# Exploring an antibody interface with a DUF2383 protein

The target is a DUF2383 domain-containing protein from Pseudomonadota: MPEHNASADEEVLSDLAHKLVDQVALYGVAKDRARDPRVVDAIQRAKLARAELLQEISGKIWMQDMTAIDQGTKLGSAHKAFQRLRDMSDANDDAVIDEVERGEDYLRERVANAGHDVRLSAHTRNYLQTVVSRIERTLDEVRDLRKSL

The starting antibody Fv (numbered sequentially along each chain, with H: for heavy, L: for light and no prefix for target residues): VH: EVQLQESGPSLVKPSQTLSLTCSVTGDSKSILALSWIRKFPGNKLEYMGYIFFFGFTNYHPSLKSRISITRDTSKNQYYLQLNSVTTEDTATYYCARKGLDYWGQGTSVTVSS VL: DIVLTQSPATLSVTPGDSVSLSCRASQSIEDRLHWYQQKSHESPRLLIKYASELVSGIPSRFSGSGSGTDFTLSINSVETEDFGMYFCQQSFDPPVTFGGGTKLEIK

All structures and binding effects here are computed predictions, with no experimental measurements behind them.

## Round 1: H:Ile31 to Ala, L:Ser91 to Asp

Does this variant hold on to the target more tightly?

Prediction: Seemingly yes, and it becomes the parent sequence.

In CDR-H1, H:Ala31 grazes Asp70, where isoleucine had no lasting contact. In CDR-L3, L:Asp91 lies against Trp62, as serine did. The antibody shifts: H:Tyr50 reaches Trp62, H:Gly99 and H:Leu100 let go of it, and L:Arg32 moves its salt bridge from Asp9 to Glu10. The benefit may come from this repositioning.

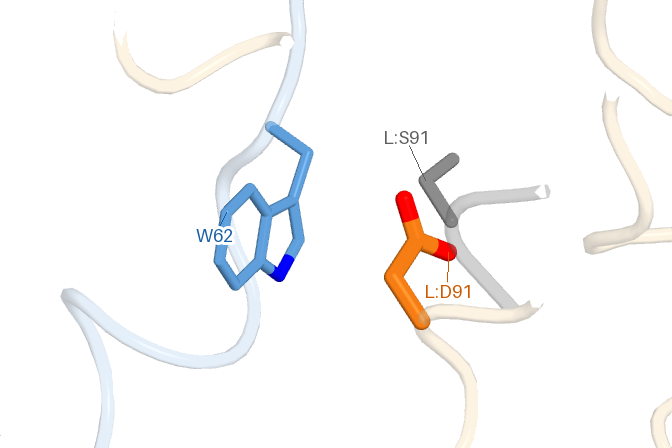
L:Ser91 to Asp beside Trp62, with the old side chain gray, the new one orange and the target blue. Here and below, any dashes link polar atoms that lie close in one sampled model; the text follows the consensus of the predictions, so the two can differ.

## Round 2: L:Arg32 to Tyr, L:Asp91 to Ser

Which label fits this pair: beneficial, detrimental or neutral?

Prediction: Detrimental. The parent sequence stays.

In CDR-L1, tyrosine keeps arginine's contact with Ala6 but trades the Glu10 salt bridge for a hydrogen bond to Asp9. L:Ser91 still meets Trp62, while H:Tyr50 loses it. This acidic patch plausibly prefers a positive partner, though the two changes are not separated.

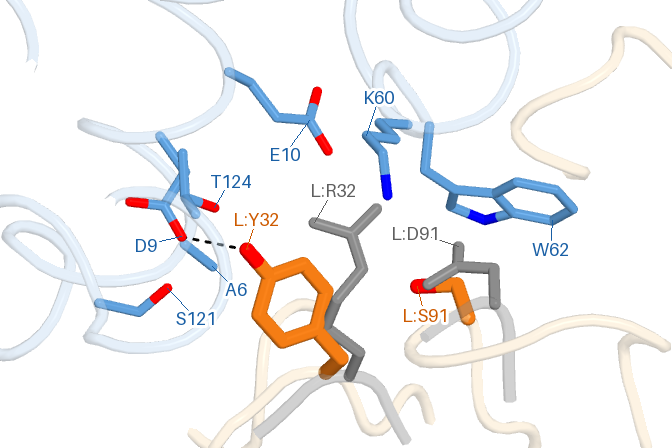
L:Arg32 to Tyr and L:Asp91 to Ser, with Ala6, Asp9, Glu10 and Trp62.

## Round 3: H:Phe53 to Arg, H:Leu100 to Glu, L:Val96 to Tyr

Good idea or bad idea for binding?

Prediction: Bad idea; binding drops sharply, and the changes are discarded.

In the parent sequence, H:Phe53 rests against Met66, Ile69 and Asp70, L:Val96 touches Trp62, and H:Leu100 has no stable partner. The variant cannot be placed reliably, so its contacts offer no explanation.

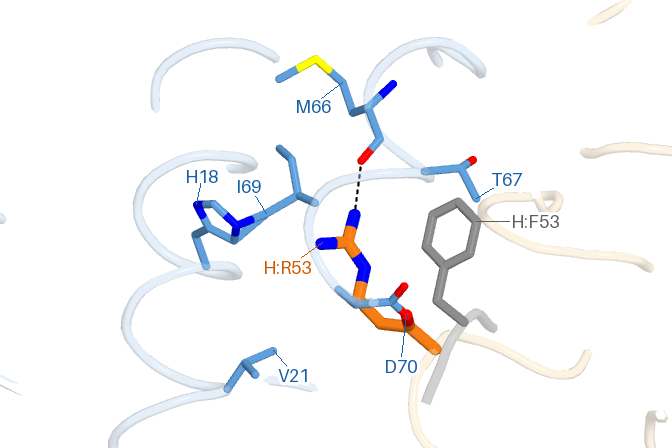
H:Phe53 to Arg, with Met66, Ile69 and Asp70.

## Round 4: H:Leu32 to Met, H:Phe53 to Arg, L:Asp91 to Ser, L:Val96 to Tyr

Does this combination favour binding or disfavour it?

Prediction: Favours it. All four changes carry forward.

The pose shifts. H:Met32 packs against Gln64, where leucine only brushed Thr67, and H:Arg53 in CDR-H2 replaces phenylalanine's packing with a salt bridge to Asp70. L:Ser91 and L:Tyr96 stay on Trp62, and the longer tyrosine also reaches Gly59, hydrogen-bonding to its backbone.

Because H:Arg53 and L:Tyr96 are tolerated here, round 3 may have suffered from putting H:Glu100 near Trp62 with the acidic L:Asp91 already there.

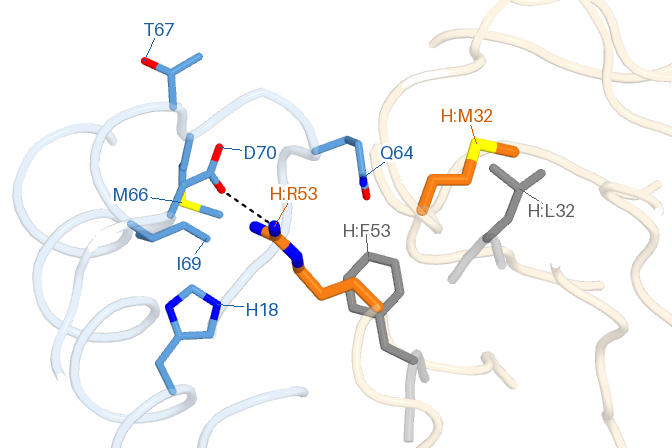
H:Phe53 to Arg and H:Leu32 to Met, with Gln64, Met66 and Asp70.

## Round 5: H:Phe54 to Leu, H:Lys98 to Thr, L:Pro94 to Leu

Does this variant grip the target more tightly?

Prediction: Seemingly not; its grip loosens greatly, and it is set aside.

In the parent sequence, H:Phe54 touches Val21 and L:Pro94 touches Gly59. H:Lys98 in CDR-H3 lies along Trp62 and hydrogen-bonds to the backbone of Ser58 and Ile61, where a helix ends. Threonine is probably too short to do this, but no dependable model of the variant shows which change matters.

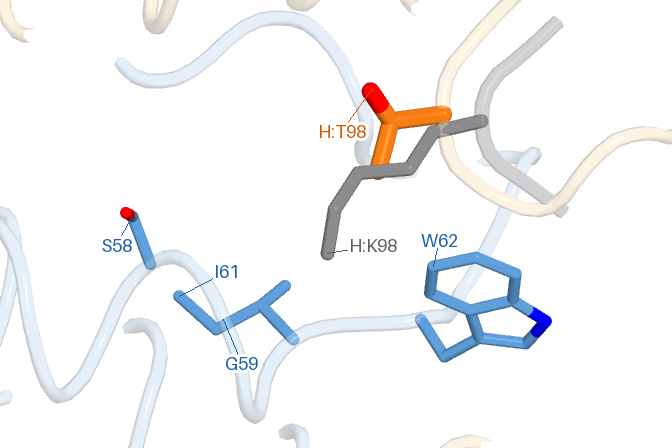
H:Lys98 to Thr, with Ser58, Gly59, Ile61 and Trp62.

## Round 6: H:Phe54 to Asn, H:Lys98 to Phe, L:Arg32 to Asn, L:Ser91 to Asn

Is this set beneficial, detrimental or neutral?

Prediction: Strongly detrimental. The parent sequence stands.

The new arrangement is uncertain. Phenylalanine's side chain cannot donate H:Lys98's hydrogen bonds, and asparagine cannot reproduce L:Arg32's salt bridge with Asp9. The other changes may disturb packing at Val21 and Trp62, so several losses could add up.

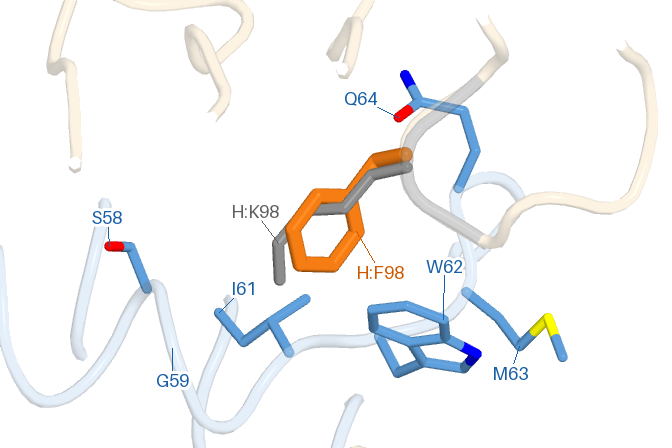
H:Lys98 to Phe, overlaid on the parent sequence's pose, with Ser58, Ile61 and Trp62.

## Round 7: H:Ala33 to Gly, H:Phe52 to Leu, L:Phe92 to Leu, L:Asp93 to Ser

Are these smaller side chains a good idea or a bad one?

Prediction: Bad idea; binding drops, and none is kept.

H:Leu52 retains Ser58 but loses Ile61, and L:Ser93 gives up a faint contact with Lys60. H:Gly33 keeps its backbone bond to Gln64, and L:Leu92 still meets His123. The cost may be indirect, since H:Tyr50 loses its hydrogen bonds to Ser58 and Gly59.

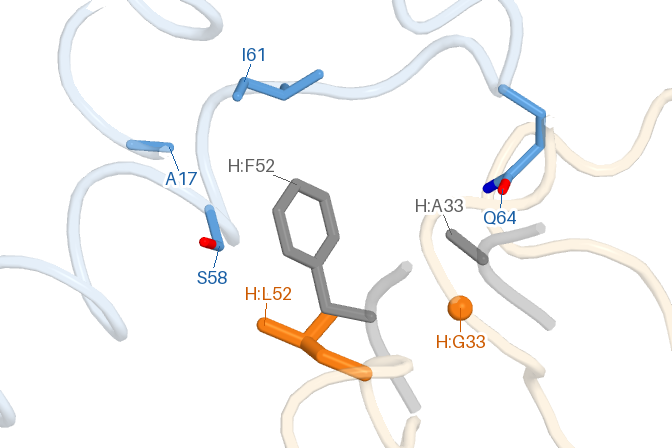
H:Phe52 to Leu and H:Ala33 to Gly, with Ser58, Ile61 and Gln64.

## Round 8: H:Phe52 to Leu, H:Gly99 to Asn, L:Pro94 to Thr

Do these changes favour binding or disfavour it?

Prediction: They favour it, giving a new parent sequence.

In CDR-H3, H:Gly99 offered a backbone hydrogen bond to Trp62; asparagine supplies a side chain that fits against Trp62 and Gln64. H:Leu52 only skims Ser58, L:Thr94 keeps proline's contact with Gly59, and H:Phe54 gains Leu54. The asparagine's packing is a plausible contributor, although it is not tested alone.

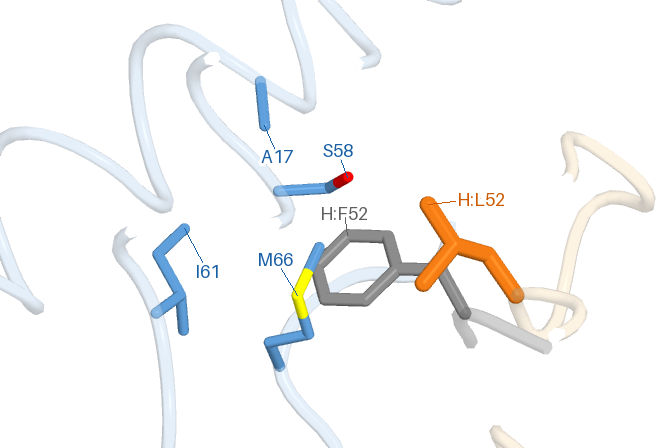
H:Phe52 to Leu, with Ser58, Ile61 and Met66.

## Round 9: H:Leu52 to Phe, H:Asn99 to Gly, L:Arg32 to Tyr

Does this variant hold on more firmly?

Prediction: Seemingly not; its grip loosens, so the parent sequence remains.

H:Phe52 packs against Ser58 and Met66, but H:Gly99 loses Gln64 and merely grazes Trp62 and Met63. L:Tyr32 keeps Ala6 without the Asp9 salt bridge. As in round 2, removing that charge may hurt, here alongside thinner CDR-H3 packing.

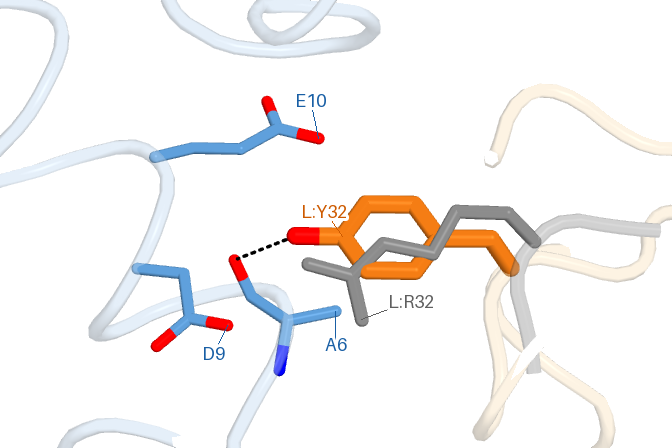
L:Arg32 to Tyr, with Ala6, Asp9 and Glu10.

## Round 10: H:Phe54 to Tyr, H:Lys98 to Phe, H:Leu100 to Phe, L:Gln89 to Asp

Which label applies: beneficial, detrimental or neutral?

Prediction: Detrimental, by a wide margin. Nothing carries forward.

In the parent sequence, H:Phe54 covers Val21 and Leu54, while H:Leu100 and L:Gln89 adjoin Trp62. No trustworthy pose emerges for the variant. Losing lysine's bonds to the target backbone is again a suspect, as is extra bulk or charge beside Trp62.

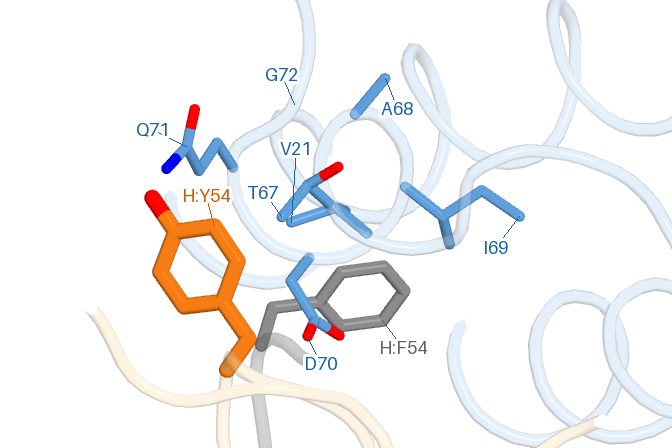
H:Phe54 to Tyr, with Val21 and the stretch from Thr67 to Gly72.

## Round 11: L:Gln89 to Trp, L:Thr94 to Tyr

Larger side chains in CDR-L3: good idea or bad idea?

Prediction: Bad idea; binding falls steeply, and the pair is dropped.

L:Trp89 still touches Trp62, but L:His34 loses its hydrogen bond to that residue and L:Tyr96 its packing there. L:Tyr94 meets Gly59 more loosely than threonine did. The bulky indole may crowd the pocket around Trp62.

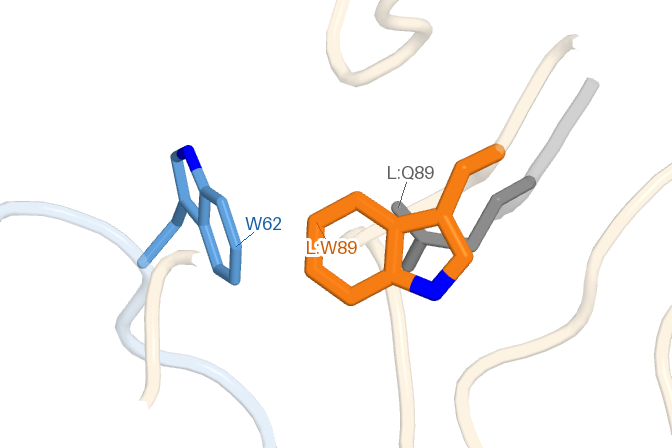
L:Gln89 to Trp beside Trp62.

## Round 12: L:Arg32 to Leu, L:Tyr50 to Thr, L:Tyr96 to Lys

Does this trio favour binding or disfavour it?

Prediction: Disfavours it heavily. The parent sequence is retained.

L:Leu32 loses the Asp9 salt bridge, and L:Thr50 in CDR-L2 loses both Ala6 and the hydrogen bond to Glu10. L:Lys96 still bonds to Gly59's backbone and touches Trp62, but no longer packs against Gly59. Releasing the acidic helix probably accounts for part of the decline.

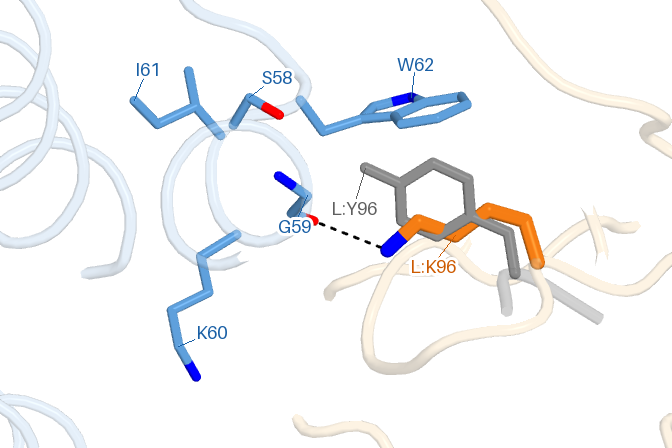
L:Tyr96 to Lys, with Gly59, Lys60 and Trp62.

## Round 13: H:Asn58 to Asp, L:Glu30 to Met, L:Tyr96 to Ser

Does this variant hold the target more tightly?

Prediction: Seemingly not; its grip is far looser, and it is not kept.

L:Met30 removes a negative charge near Asp9 and reaches His123, which looks helpful. However, H:Asp58 loses asparagine's hydrogen bond to Gln55's backbone, the short L:Ser96 misses Gly59, and H:Tyr50 lets go of Ser58 and Gly59. These losses along one helix seem to outweigh any relief from repulsion.

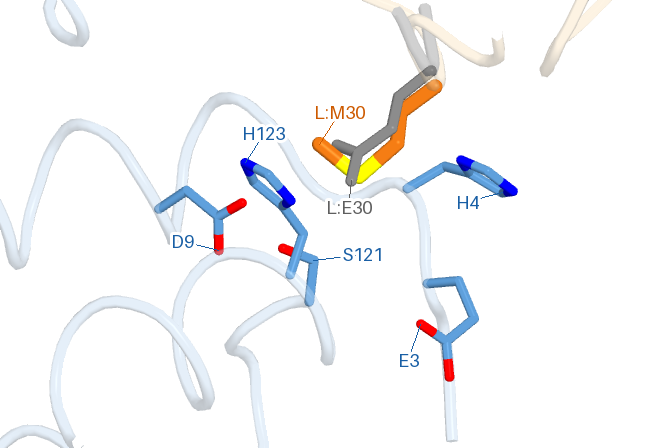
L:Glu30 to Met, with Asp9, Ser121 and His123.

## Round 14: H:Phe56 to Leu, H:Asn58 to Thr

Are these CDR-H2 changes beneficial, detrimental or neutral?

Prediction: Neutral. The parent sequence stays.

H:Leu56 keeps Leu54 and exchanges Ala51 for Gln55. H:Thr58 still touches Gln55, without asparagine's hydrogen bond. That bond appears dispensable when the surrounding packing survives.

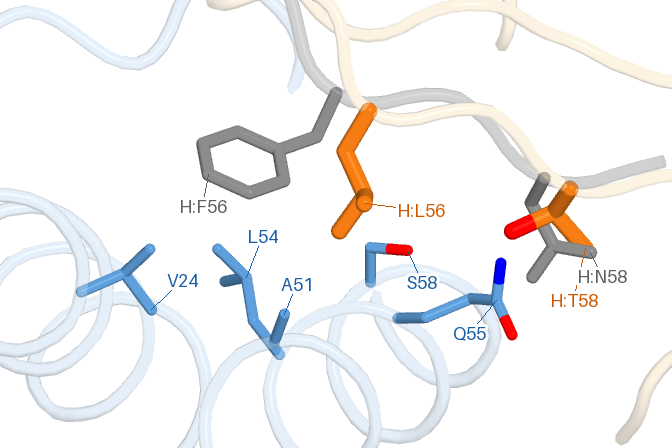
H:Phe56 to Leu and H:Asn58 to Thr, with Ala51, Leu54 and Gln55.

## Round 15: H:Thr57 to Ile, L:Gln89 to Trp, L:Tyr96 to Phe

Good idea or bad idea for binding?

Prediction: Bad idea; affinity falls a long way, and the variant is discarded.

In the parent sequence, H:Thr57 bonds to Gln55 through its own backbone, which isoleucine could in principle also do. L:Phe96 lacks the hydroxyl that reached Gly59, and L:Trp89 may again crowd Trp62. The variant's pose is too uncertain to confirm either explanation.

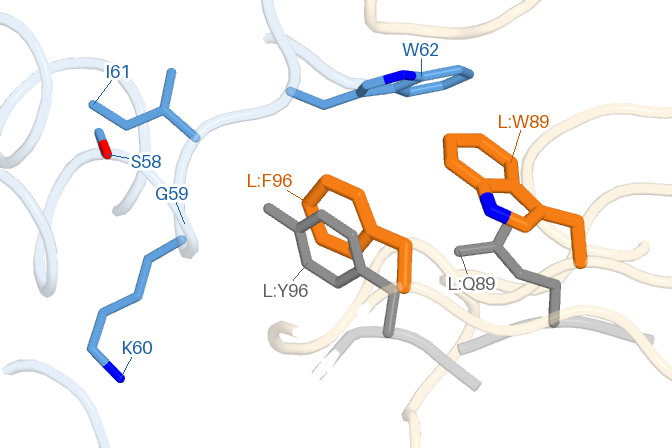
L:Tyr96 to Phe and L:Gln89 to Trp, with Gly59 and Trp62.

## What does this target want from a binder?

The best design comes from round 8: VH: EVQLQESGPSLVKPSQTLSLTCSVTGDSKSAMALSWIRKFPGNKLEYMGYILRFGFTNYHPSLKSRISITRDTSKNQYYLQLNSVTTEDTATYYCARKNLDYWGQGTSVTVSS VL: DIVLTQSPATLSVTPGDSVSLSCRASQSIEDRLHWYQQKSHESPRLLIKYASELVSGIPSRFSGSGSGTDFTLSINSVETEDFGMYFCQQSFDTPYTFGGGTKLEIK

It differs from the start by H:Ala31, H:Met32, H:Leu52, H:Arg53, H:Asn99, L:Thr94 and L:Tyr96. It is predicted to bind far better, with moderate confidence in the modelled interface.

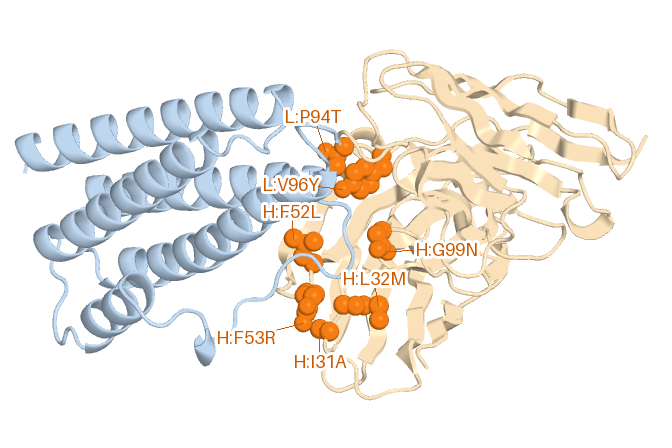
The final complex, with the target pale blue, the antibody pale orange and side chains that differ from the start as orange spheres.

The predictions favour a close-fitting pocket for Trp62, lined by H:Tyr47, H:Asn99, H:Leu100, L:His34, L:Gln89, L:Ser91 and L:Tyr96. Beside it, they favour long hydrogen-bond donors (H:Lys98, H:Tyr50 and L:Tyr96) reaching the helix end from Ser58 to Ile61. The acidic Asp9 and Glu10 suit the positive L:Arg32 and the hydroxyl of L:Tyr50. Val21, Ala51 and Leu54 suit hydrophobic partners such as H:Phe54 and H:Phe56, with leucine apparently acceptable at the latter.

They argue against replacing H:Lys98, removing the charge of L:Arg32, giving up L:Tyr96 or putting tryptophan in place of L:Gln89. Every round combines changes, so each of these single-position preferences remains an inference.